The target is an LTXXQ motif family protein from Palleronia: MRLIPLAALSLTLATPALAETQLERMERLSEAMQVKMFSAMLQGTDFDVASAVAWDDEMRASAECVLDAYVAESSEEDLEAVFDQMEEIIAQPAADMAAMEEQMSNFAAPLPEERAIEINRSCGMVDLQMQKMQESGLMNAMMQAQMQSQGN

The starting design is an 81-residue minibinder: MRLLSARELRSLFRAHDPSPAFVFLQQLFIMGLASEDPEIREEARELLEEAQRRARDPRSLSRLLAEASLEFARRMRERAR

Computed backbone of the complex, before any changes:
Amino acid sequence: MRLIPLAALSLTLATPALAETQLERMERLSEAMQVKMFSAMLQGTDFDVASAVAWDDEMRASAECVLDAYVAESSEEDLEAVFDQMEEIIAQPAADMAAMEEQMSNFAAPLPEERAIEINRSCGMVDLQMQKMQESGLMNAMMQAQMQSQGN
Amino acid sequence: MRLLSARELRSLFRAHDPSPAFVFLQQLFIMGLASEDPEIREEARELLEEAQRRARDPRSLSRLLAEASLEFARRMRERAR
């Protein structure tokens, strides 16, 4: 009987499938950020935000285009710094959307906003995201939440 | 008339209503202005131009932009297949 199974389990968990690619990291952080934001906005509804924002293969292909262009116009170091800032934002409690937005406004972006927008546009991400929000019902859910907050 | 940039729009939206639902409408409107689809882009531009034309001061501009972003979202919802 061994009391070192925990050490062996830790080593096993650290070895086979824990190397996250930049694209896998981008997917995880993007989905986590969207779940955090939209769940706060749709609090009190039964809308399944996680399913609505989950990437499919089409989203992943577009995101790879964005990732490659971002690295080409900046660097892998700048990309990793973007991801580190996203990790920090996601780790905070989402109790206050204004505080969360303030953190996002302090986001140190290595590319001008105009270039970031054009990269997303040329990779099809802008229109693809709008399409996915329509198809998943997320846009409809967000519109209903907005109308209820104003309609009464 | 010079159309407002995404950065200027974000500033005006934040000054008007920082609520989560409004942040969503802000982002959607900016995406429409950046769309590769000329029909979507033109709809967003027309709503932006009208808001800028009707505004009399910064506060009315922010309110009209909020109304434009909501109207844009309604139009995008109607385009679903």

The site is helical. Target Phe38 and several methionines form a nonpolar surface for binder helices 2 and 4, bordered by polar target residues including Glu113, Arg121, Asp127 and Gln146. All structures and binding changes here are computed predictions, not laboratory measurements. Each design makes substitutions in the incumbent, the best binder so far.

## Design 1

Binder Leu25, in helix 2, rests against target Gln146. Would one expect Leu25Phe to bind less well than the starting design?

Result: No, better binding is predicted. Phe25 keeps target Gln146 and adds Met142 and Met143, probably because a broad ring fits well against flexible methionines. Binder Leu70 also reaches target Gln146. Leu25Phe is carried forward.

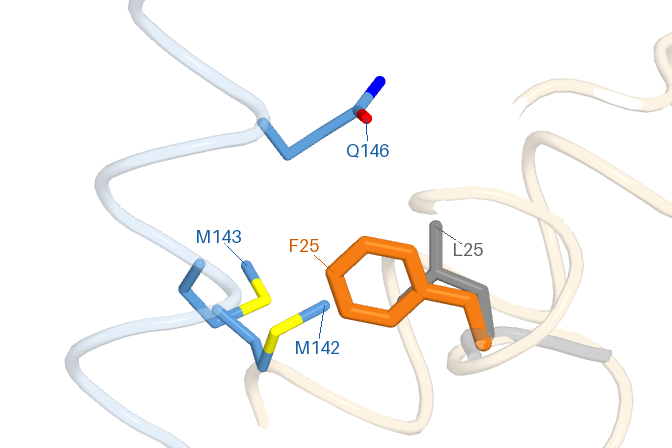
Leu25Phe, with the old side chain gray, the new one orange, and target Met142, Met143 and Gln146 blue. Dashes in these pictures mark polar contacts in a single prediction; the text counts only contacts that most of the models share.

## Design 2

Binder Ala21, in helix 2, grazes target Met41, Met142 and Gln146. What does Ala21Phe do to predicted affinity?

Result: It reduces it greatly. The binder adopts another pose, with Phe21 against target Met26, Ser30 and Trp55. In this sequence context, the ring may favor a competing patch.

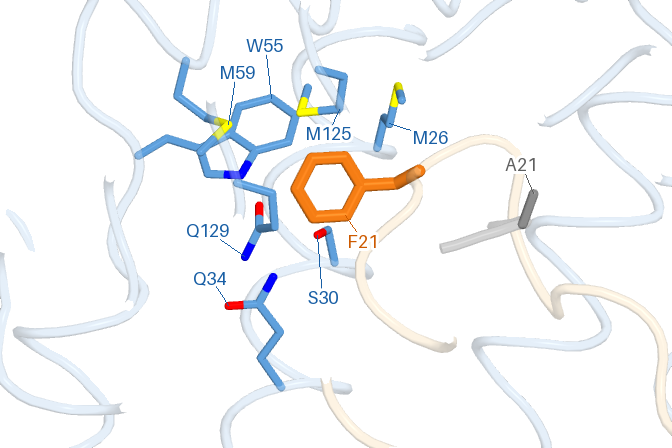
Ala21Phe near target Met26, Ser30 and Trp55, with the old binder laid onto the new pose.

## Design 3

Binder Pro18, in the loop before helix 2, brushes target Ala98. Is Pro18Phe predicted to be the better binder?

Result: No, it is predicted to be far worse, and no reliable pose emerges. Proline contributes little contact, so its restricted backbone may be what matters.

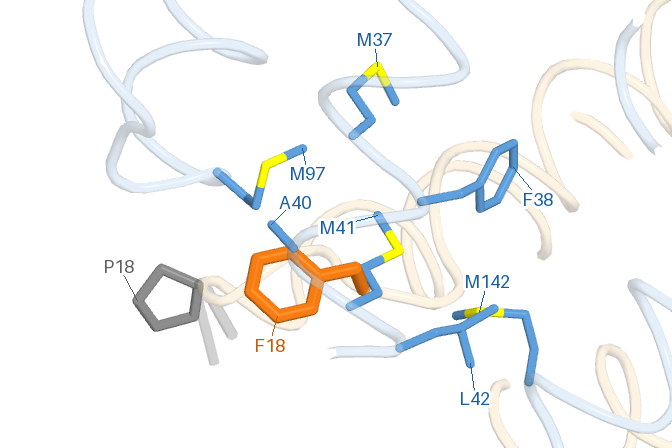
Pro18Phe laid onto the earlier pose, near target Phe38, Met41 and Met97.

## Design 4

Binder Ala21 grazes target Met41, Met142 and Gln146. Binder Leu28, also in helix 2, meets target Met130 and Met139, while Arg77 in binder helix 4 meets target Asn140 and Met143. Is Ala21Phe with Leu28Phe and Arg77Gln predicted to be affinity-enhancing, affinity-reducing or neutral?

Result: Affinity-enhancing, by prediction, and all three are carried forward. Phe21 covers target Met41, Met142, Ala145, Gln146 and Ser149, and Phe28 adds target Met133 and Gln134. Gln77 hydrogen-bonds to target Gln134 and Asn140 and touches Met139. Fuller packing and paired amides may both help. No substitution earns sole credit, but Ala21Phe, harmful without the others, evidently depends on context.

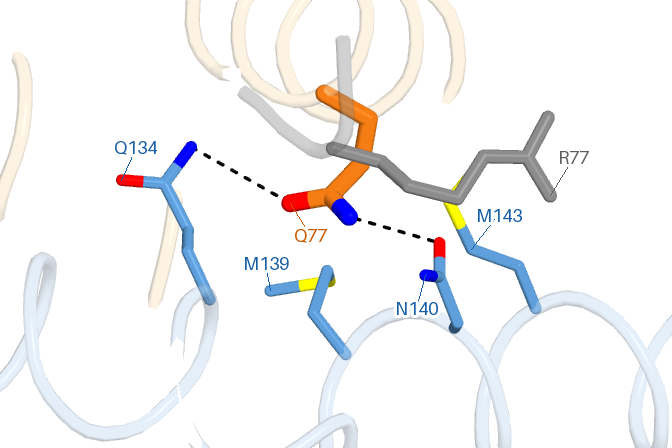
Arg77Gln with target Gln134, Met139, Asn140 and Met143.

## Design 5

Binder Gln26, in helix 2, has no lasting target contact. Which is predicted to bind more strongly, Gln26Ala or the incumbent?

Result: Neither; they look equivalent, so the incumbent stays. Alanine makes no consistent contact either, suggesting that this position lies outside the interface.

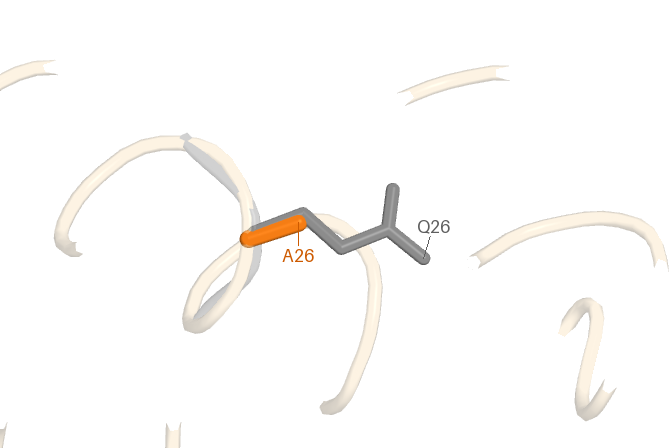
Gln26Ala, with no target residue close enough to draw.

## Design 6

In the incumbent, loop residue Pro18 has no persistent target partner. Would one expect Pro18Gly to bind less well?

Result: Yes, much weaker binding is expected. The pose changes, and the Gly18 backbone hydrogen-bonds to target Tyr70. Flexible glycine may release a loop that proline holds in shape.

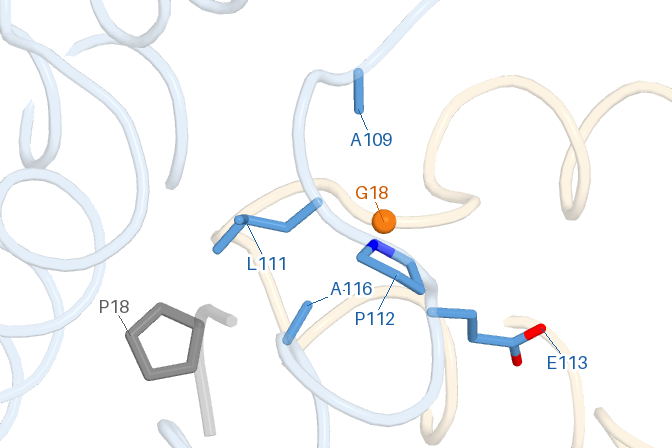
Pro18Gly near target Leu111, Pro112 and Glu113, with the old binder laid onto the new pose.

## Design 7

Binder Ser62, in helix 4, makes no regular contact with the target. What does Ser62Pro do to predicted affinity?

Result: It leaves it about the same and is not kept. Pro62 also stays clear of the interface. Proline often disrupts helices, but seems tolerated here.

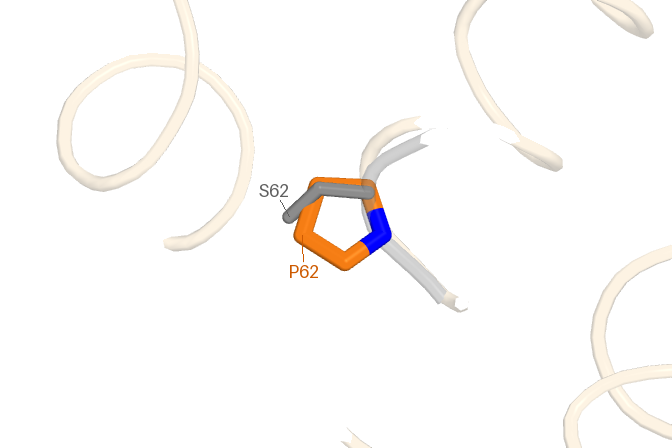
Ser62Pro, with no target residue within drawing range.

## Design 8

Binder Arg41, in helix 3, lies near the similarly positive target Arg121. Is Arg41Asp predicted to be the better binder?

Result: No, it is predicted to be comparable, and the incumbent stays. The like-charge pairing disappears and binder Ala34 gains target Val126, but Asp41 finds no stable partner. The repulsion probably costs little.

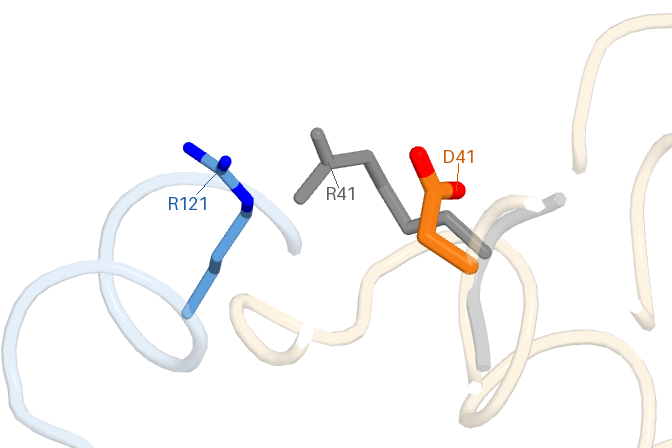
Arg41Asp with target Arg121.

## Design 9

Binder Arg7, in helix 1, skims target Glu113 and Glu114. Binder Phe21 and Phe25 together cover a target patch including Met41, Met139, Met142, Met143 and Gln146. Does Arg7Tyr with Phe21Tyr and Phe25Leu class as enhancing, reducing or neutral for predicted affinity?

Result: Reducing. Tyr7 rests on target Glu113, and Tyr21 keeps its neighbors while hydrogen-bonding to the backbone of target Met41. Leu25, however, scarcely reaches target Met139 and Met143. That lost packing is a plausible cause, consistent with Design 1, though not isolated here.

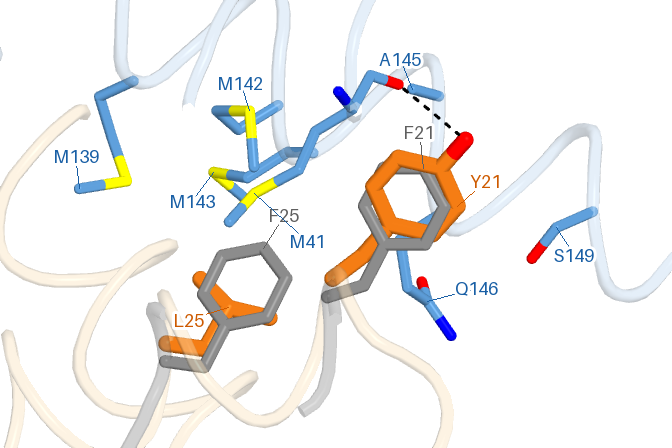
Phe21Tyr and Phe25Leu with target Met41, Met139, Met142, Met143 and Gln146.

## Design 10

Binder Arg10, in helix 1, forms salt bridges with target Glu101 and Glu113. In binder helix 2, Val23 meets target Glu101 and Gly32 grazes target Met130. Which is predicted to bind more strongly, the incumbent or Arg10His with Val23Ser and Gly32Leu?

Result: The incumbent, by far. The variant cannot be placed reliably. Shorter, mostly neutral histidine probably loses the salt bridges, although lost packing at 23 or crowding at 32 could also contribute.

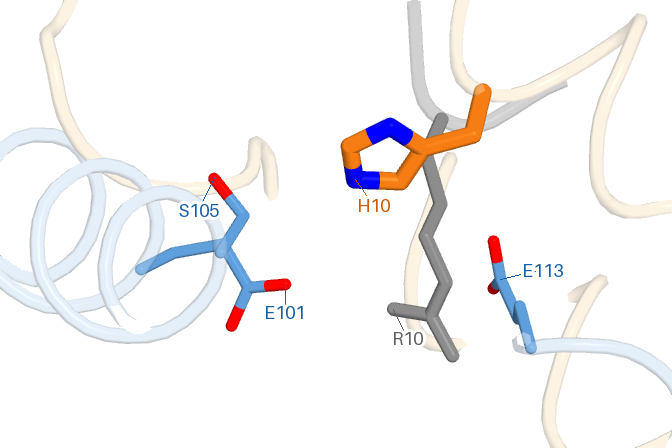
Arg10His laid onto the earlier pose, near target Glu101, Ser105 and Glu113.

## Design 11

In binder helix 2, Pro20 contacts target Met41 and Met97, and Phe25 contacts target Met139, Met142, Met143 and Gln146. Binder loop residue Ser35 hydrogen-bonds to target Asp127. Is Pro20Trp with Phe25Glu and Ser35Trp predicted to bind less well than the incumbent?

Result: Yes, far weaker binding is predicted, with no dependable pose. A charge among methionines is probably costly, and either tryptophan may be too bulky, but the effects cannot be separated.

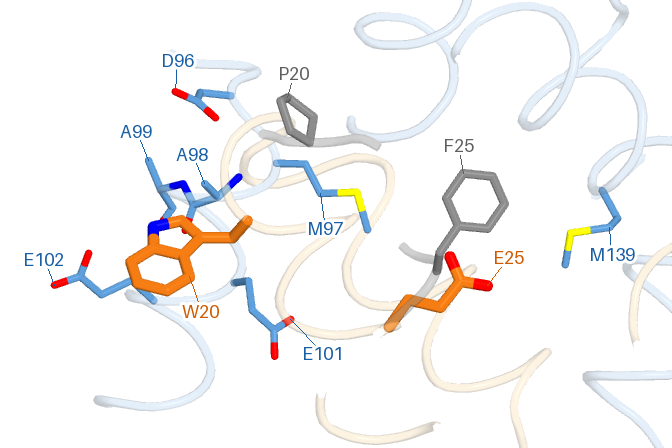
Pro20Trp and Phe25Glu laid onto the earlier pose, near target Met97, Glu101 and Met139.

## Design 12

Binder Arg14, in helix 1, forms a salt bridge with target Glu101. Binder Pro18 has no lasting contact, and Phe25 lies against target methionines and Gln146. What do Arg14Val, Pro18Tyr and Phe25Asn together do to predicted affinity?

Result: They reduce it sharply, leaving the pose uncertain. Removing a positive charge, a loop restraint or a nonpolar ring could each be responsible.

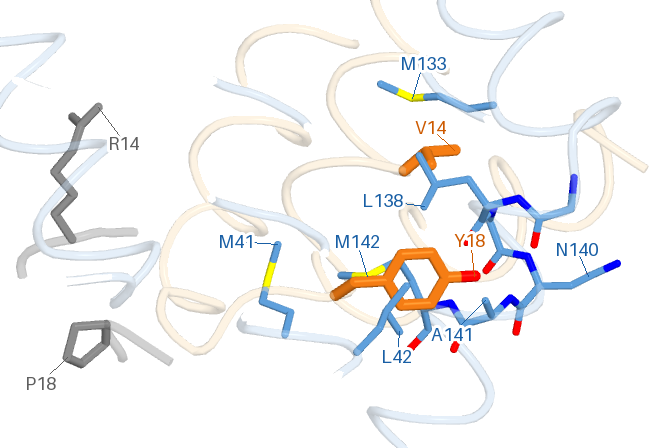
Pro18Tyr and Arg14Val laid onto the earlier pose, near target Met41, Met133, Met139 and Met142.

## Design 13

Binder Arg7 only skims target Glu113 and Glu114. Is Arg7His predicted to be the better binder?

Result: No, it is predicted to be comparable, and it is not kept. His7 hydrogen-bonds to target Glu113, but such a peripheral bond may offer little over bonding to water.

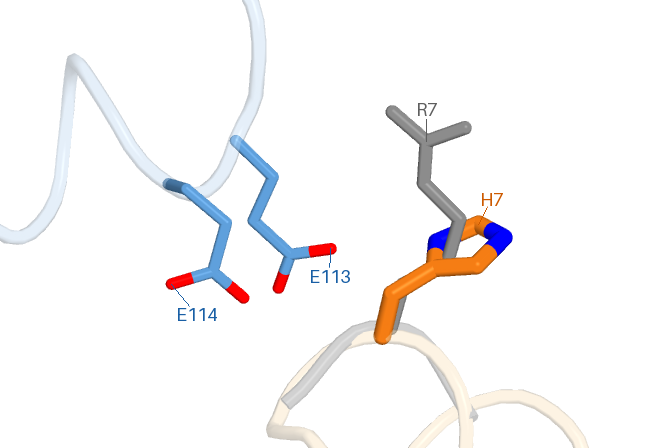
Arg7His with target Glu113 and Glu114.

## Design 14

Binder Phe21 covers the patch around target Met41 and Met142. Binder loop residue Glu36 touches target Arg121 and makes a backbone hydrogen bond to the like-charged target Asp127. Leu70, in binder helix 4, brushes target Gln146. Is Phe21Ala with Glu36Pro and Leu70Glu predicted to be affinity-enhancing, affinity-reducing or neutral?

Result: Strongly affinity-reducing, by prediction. Ala21 retains only target Gln146, to which Glu70 hydrogen-bonds. Pro36 touches target Arg121 and Asp127 without the backbone bond, and binder Asp37 now approaches that negative aspartate. Losing the ring or the backbone bond may outweigh the gains.

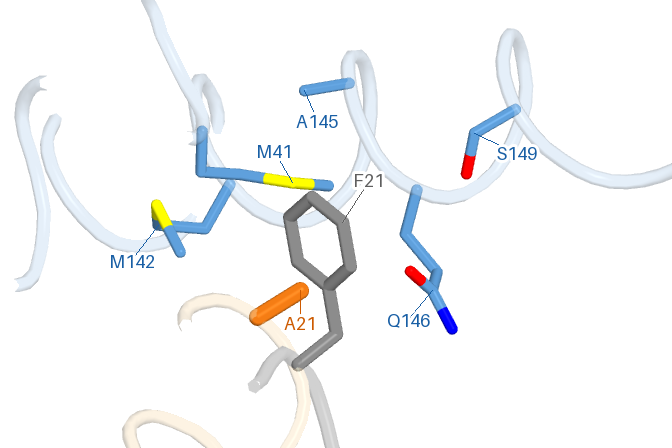
Phe21Ala with target Met41, Met142, Ala145, Gln146 and Ser149.

## Design 15

Binder Ala73, in helix 4, lightly contacts target Met139 and Met143. Which is predicted to bind more strongly, Ala73Lys or the incumbent?

Result: The incumbent, by a wide margin. The variant docks differently, with a salt bridge from Lys73 to target Glu113. A long, charged side chain probably suits the original methionine surroundings poorly.

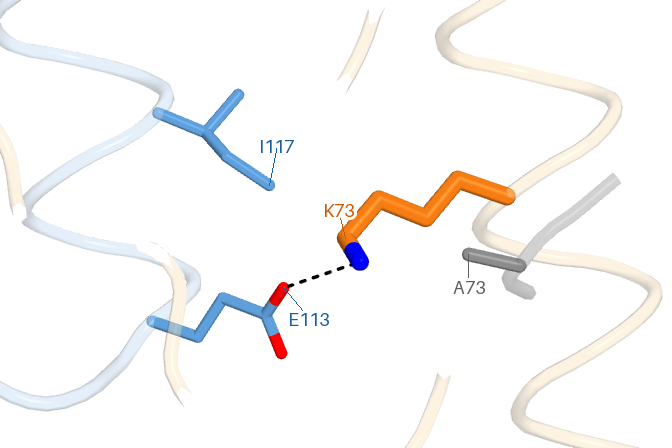
Ala73Lys near target Glu113 and Ile117, with the old binder laid onto the new pose.

## Design 16

Along binder helix 2, Pro20 meets target Met41 and Met97; Phe24 meets target Phe38, Met133, Met139 and Met142; and Phe28 meets target Met130, Met133, Gln134 and Met139. Would one expect Pro20Phe with Phe24Tyr and Phe28Leu to bind less well?

Result: Yes, much weaker binding is expected, and no trustworthy pose results. Extra bulk at 20, a buried hydroxyl at 24 and reduced packing at 28 are all possible causes.

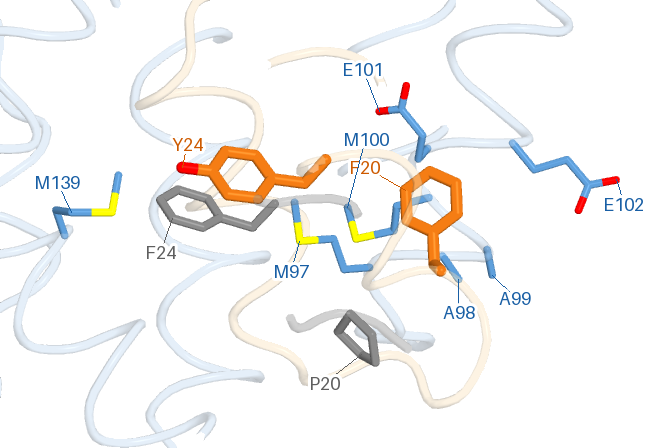
Pro20Phe and Phe24Tyr laid onto the earlier pose, near target Met97, Met100, Glu101 and Met139.

## Design 17

Binder Ala73 just reaches target Met139 and Met143. What does Ala73Gly do to predicted affinity?

Result: It leaves it essentially alone, and the incumbent stays. Gly73 grazes the same pair, so the methyl group appears to contribute little.

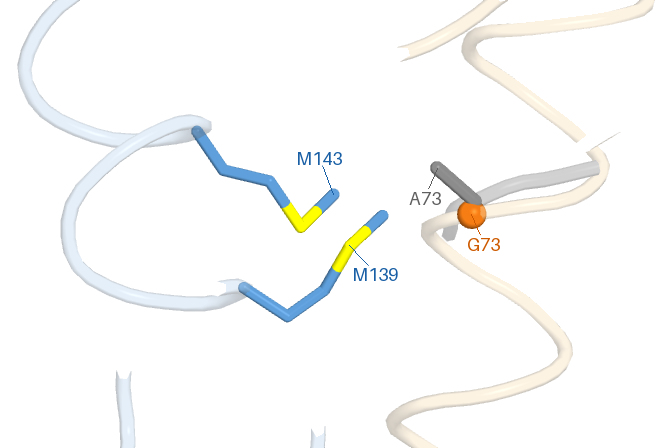
Ala73Gly with target Met139 and Met143.

## Design 18

Binder Ala6, in helix 1, brushes target Glu113 and Ile117. Is Ala6Ser predicted to be the better binder?

Result: No, it is predicted to be comparable, and it is not kept. Ser6 makes the same faint contacts, its hydroxyl apparently finding no useful partner.

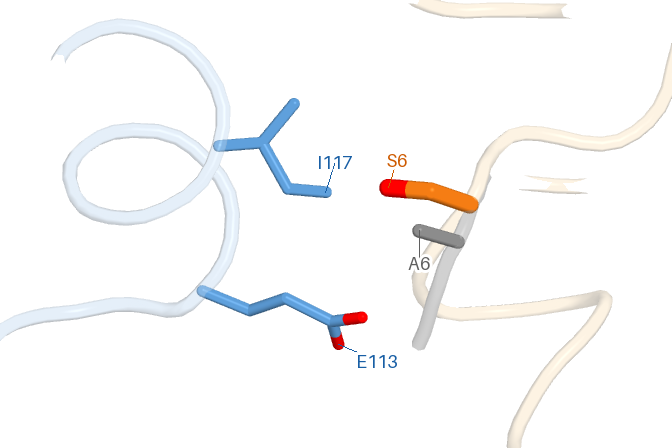
Ala6Ser with target Glu113 and Ile117.

## Design 19

Binder Phe24 sits among target Phe38, Met133, Met139 and Met142. Does Phe24Leu class as enhancing, reducing or neutral for predicted affinity?

Result: Strongly reducing. The pose shifts, and Leu24 contacts target Met37, Phe38 and Met142 but loses Met133 and Met139. Leucine is also nonpolar, so the ring's size and flat shape probably matter.

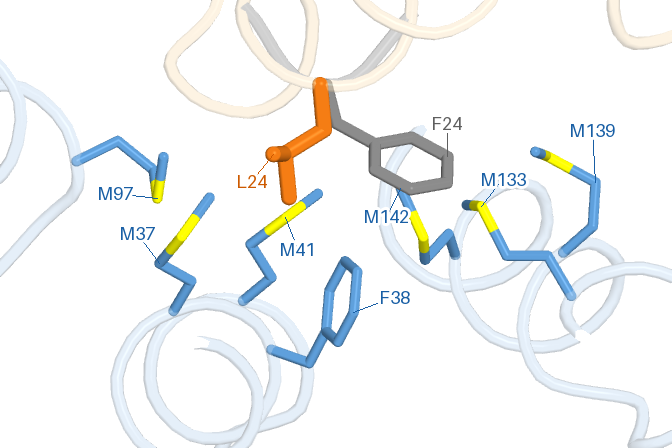
Phe24Leu with target Met37, Phe38, Met133, Met139 and Met142.

## What the target favors

The best predicted binder is Design 4, carrying Ala21Phe, Leu25Phe, Leu28Phe and Arg77Gln: MRLLSARELRSLFRAHDPSPFFVFFQQFFIMGLASEDPEIREEARELLEEAQRRARDPRSLSRLLAEASLEFARRMQERAR

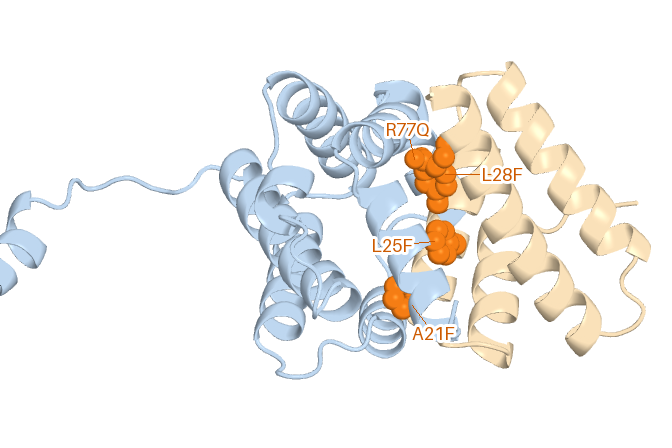
The final complex, with the target pale blue, the binder pale orange and side chains that differ from the start as orange spheres.

The predictions favor phenylalanines at binder positions 21, 24, 25 and 28, facing the target's methionine-rich surface. Single substitutions support Phe24 and Phe25. Phe21 and Phe28 show their benefit as a set with Gln77, whose amide pairs with target Gln134 and Asn140.

Around this core, the favored binder keeps Pro20 against target Met41 and Met97, positive Arg10 and Arg14 by the target glutamates, and Ser35 bonded to target Asp127, although these are tested only in combinations. Binder Pro18 appears important despite making little contact, and position 73 suits a small side chain.

The predictions argue against replacing binder Pro18, shrinking the central rings or pointing charges at the target's methionines. The single substitutions tried at binder positions 6, 7, 26, 41 and 62 offer no predicted gain.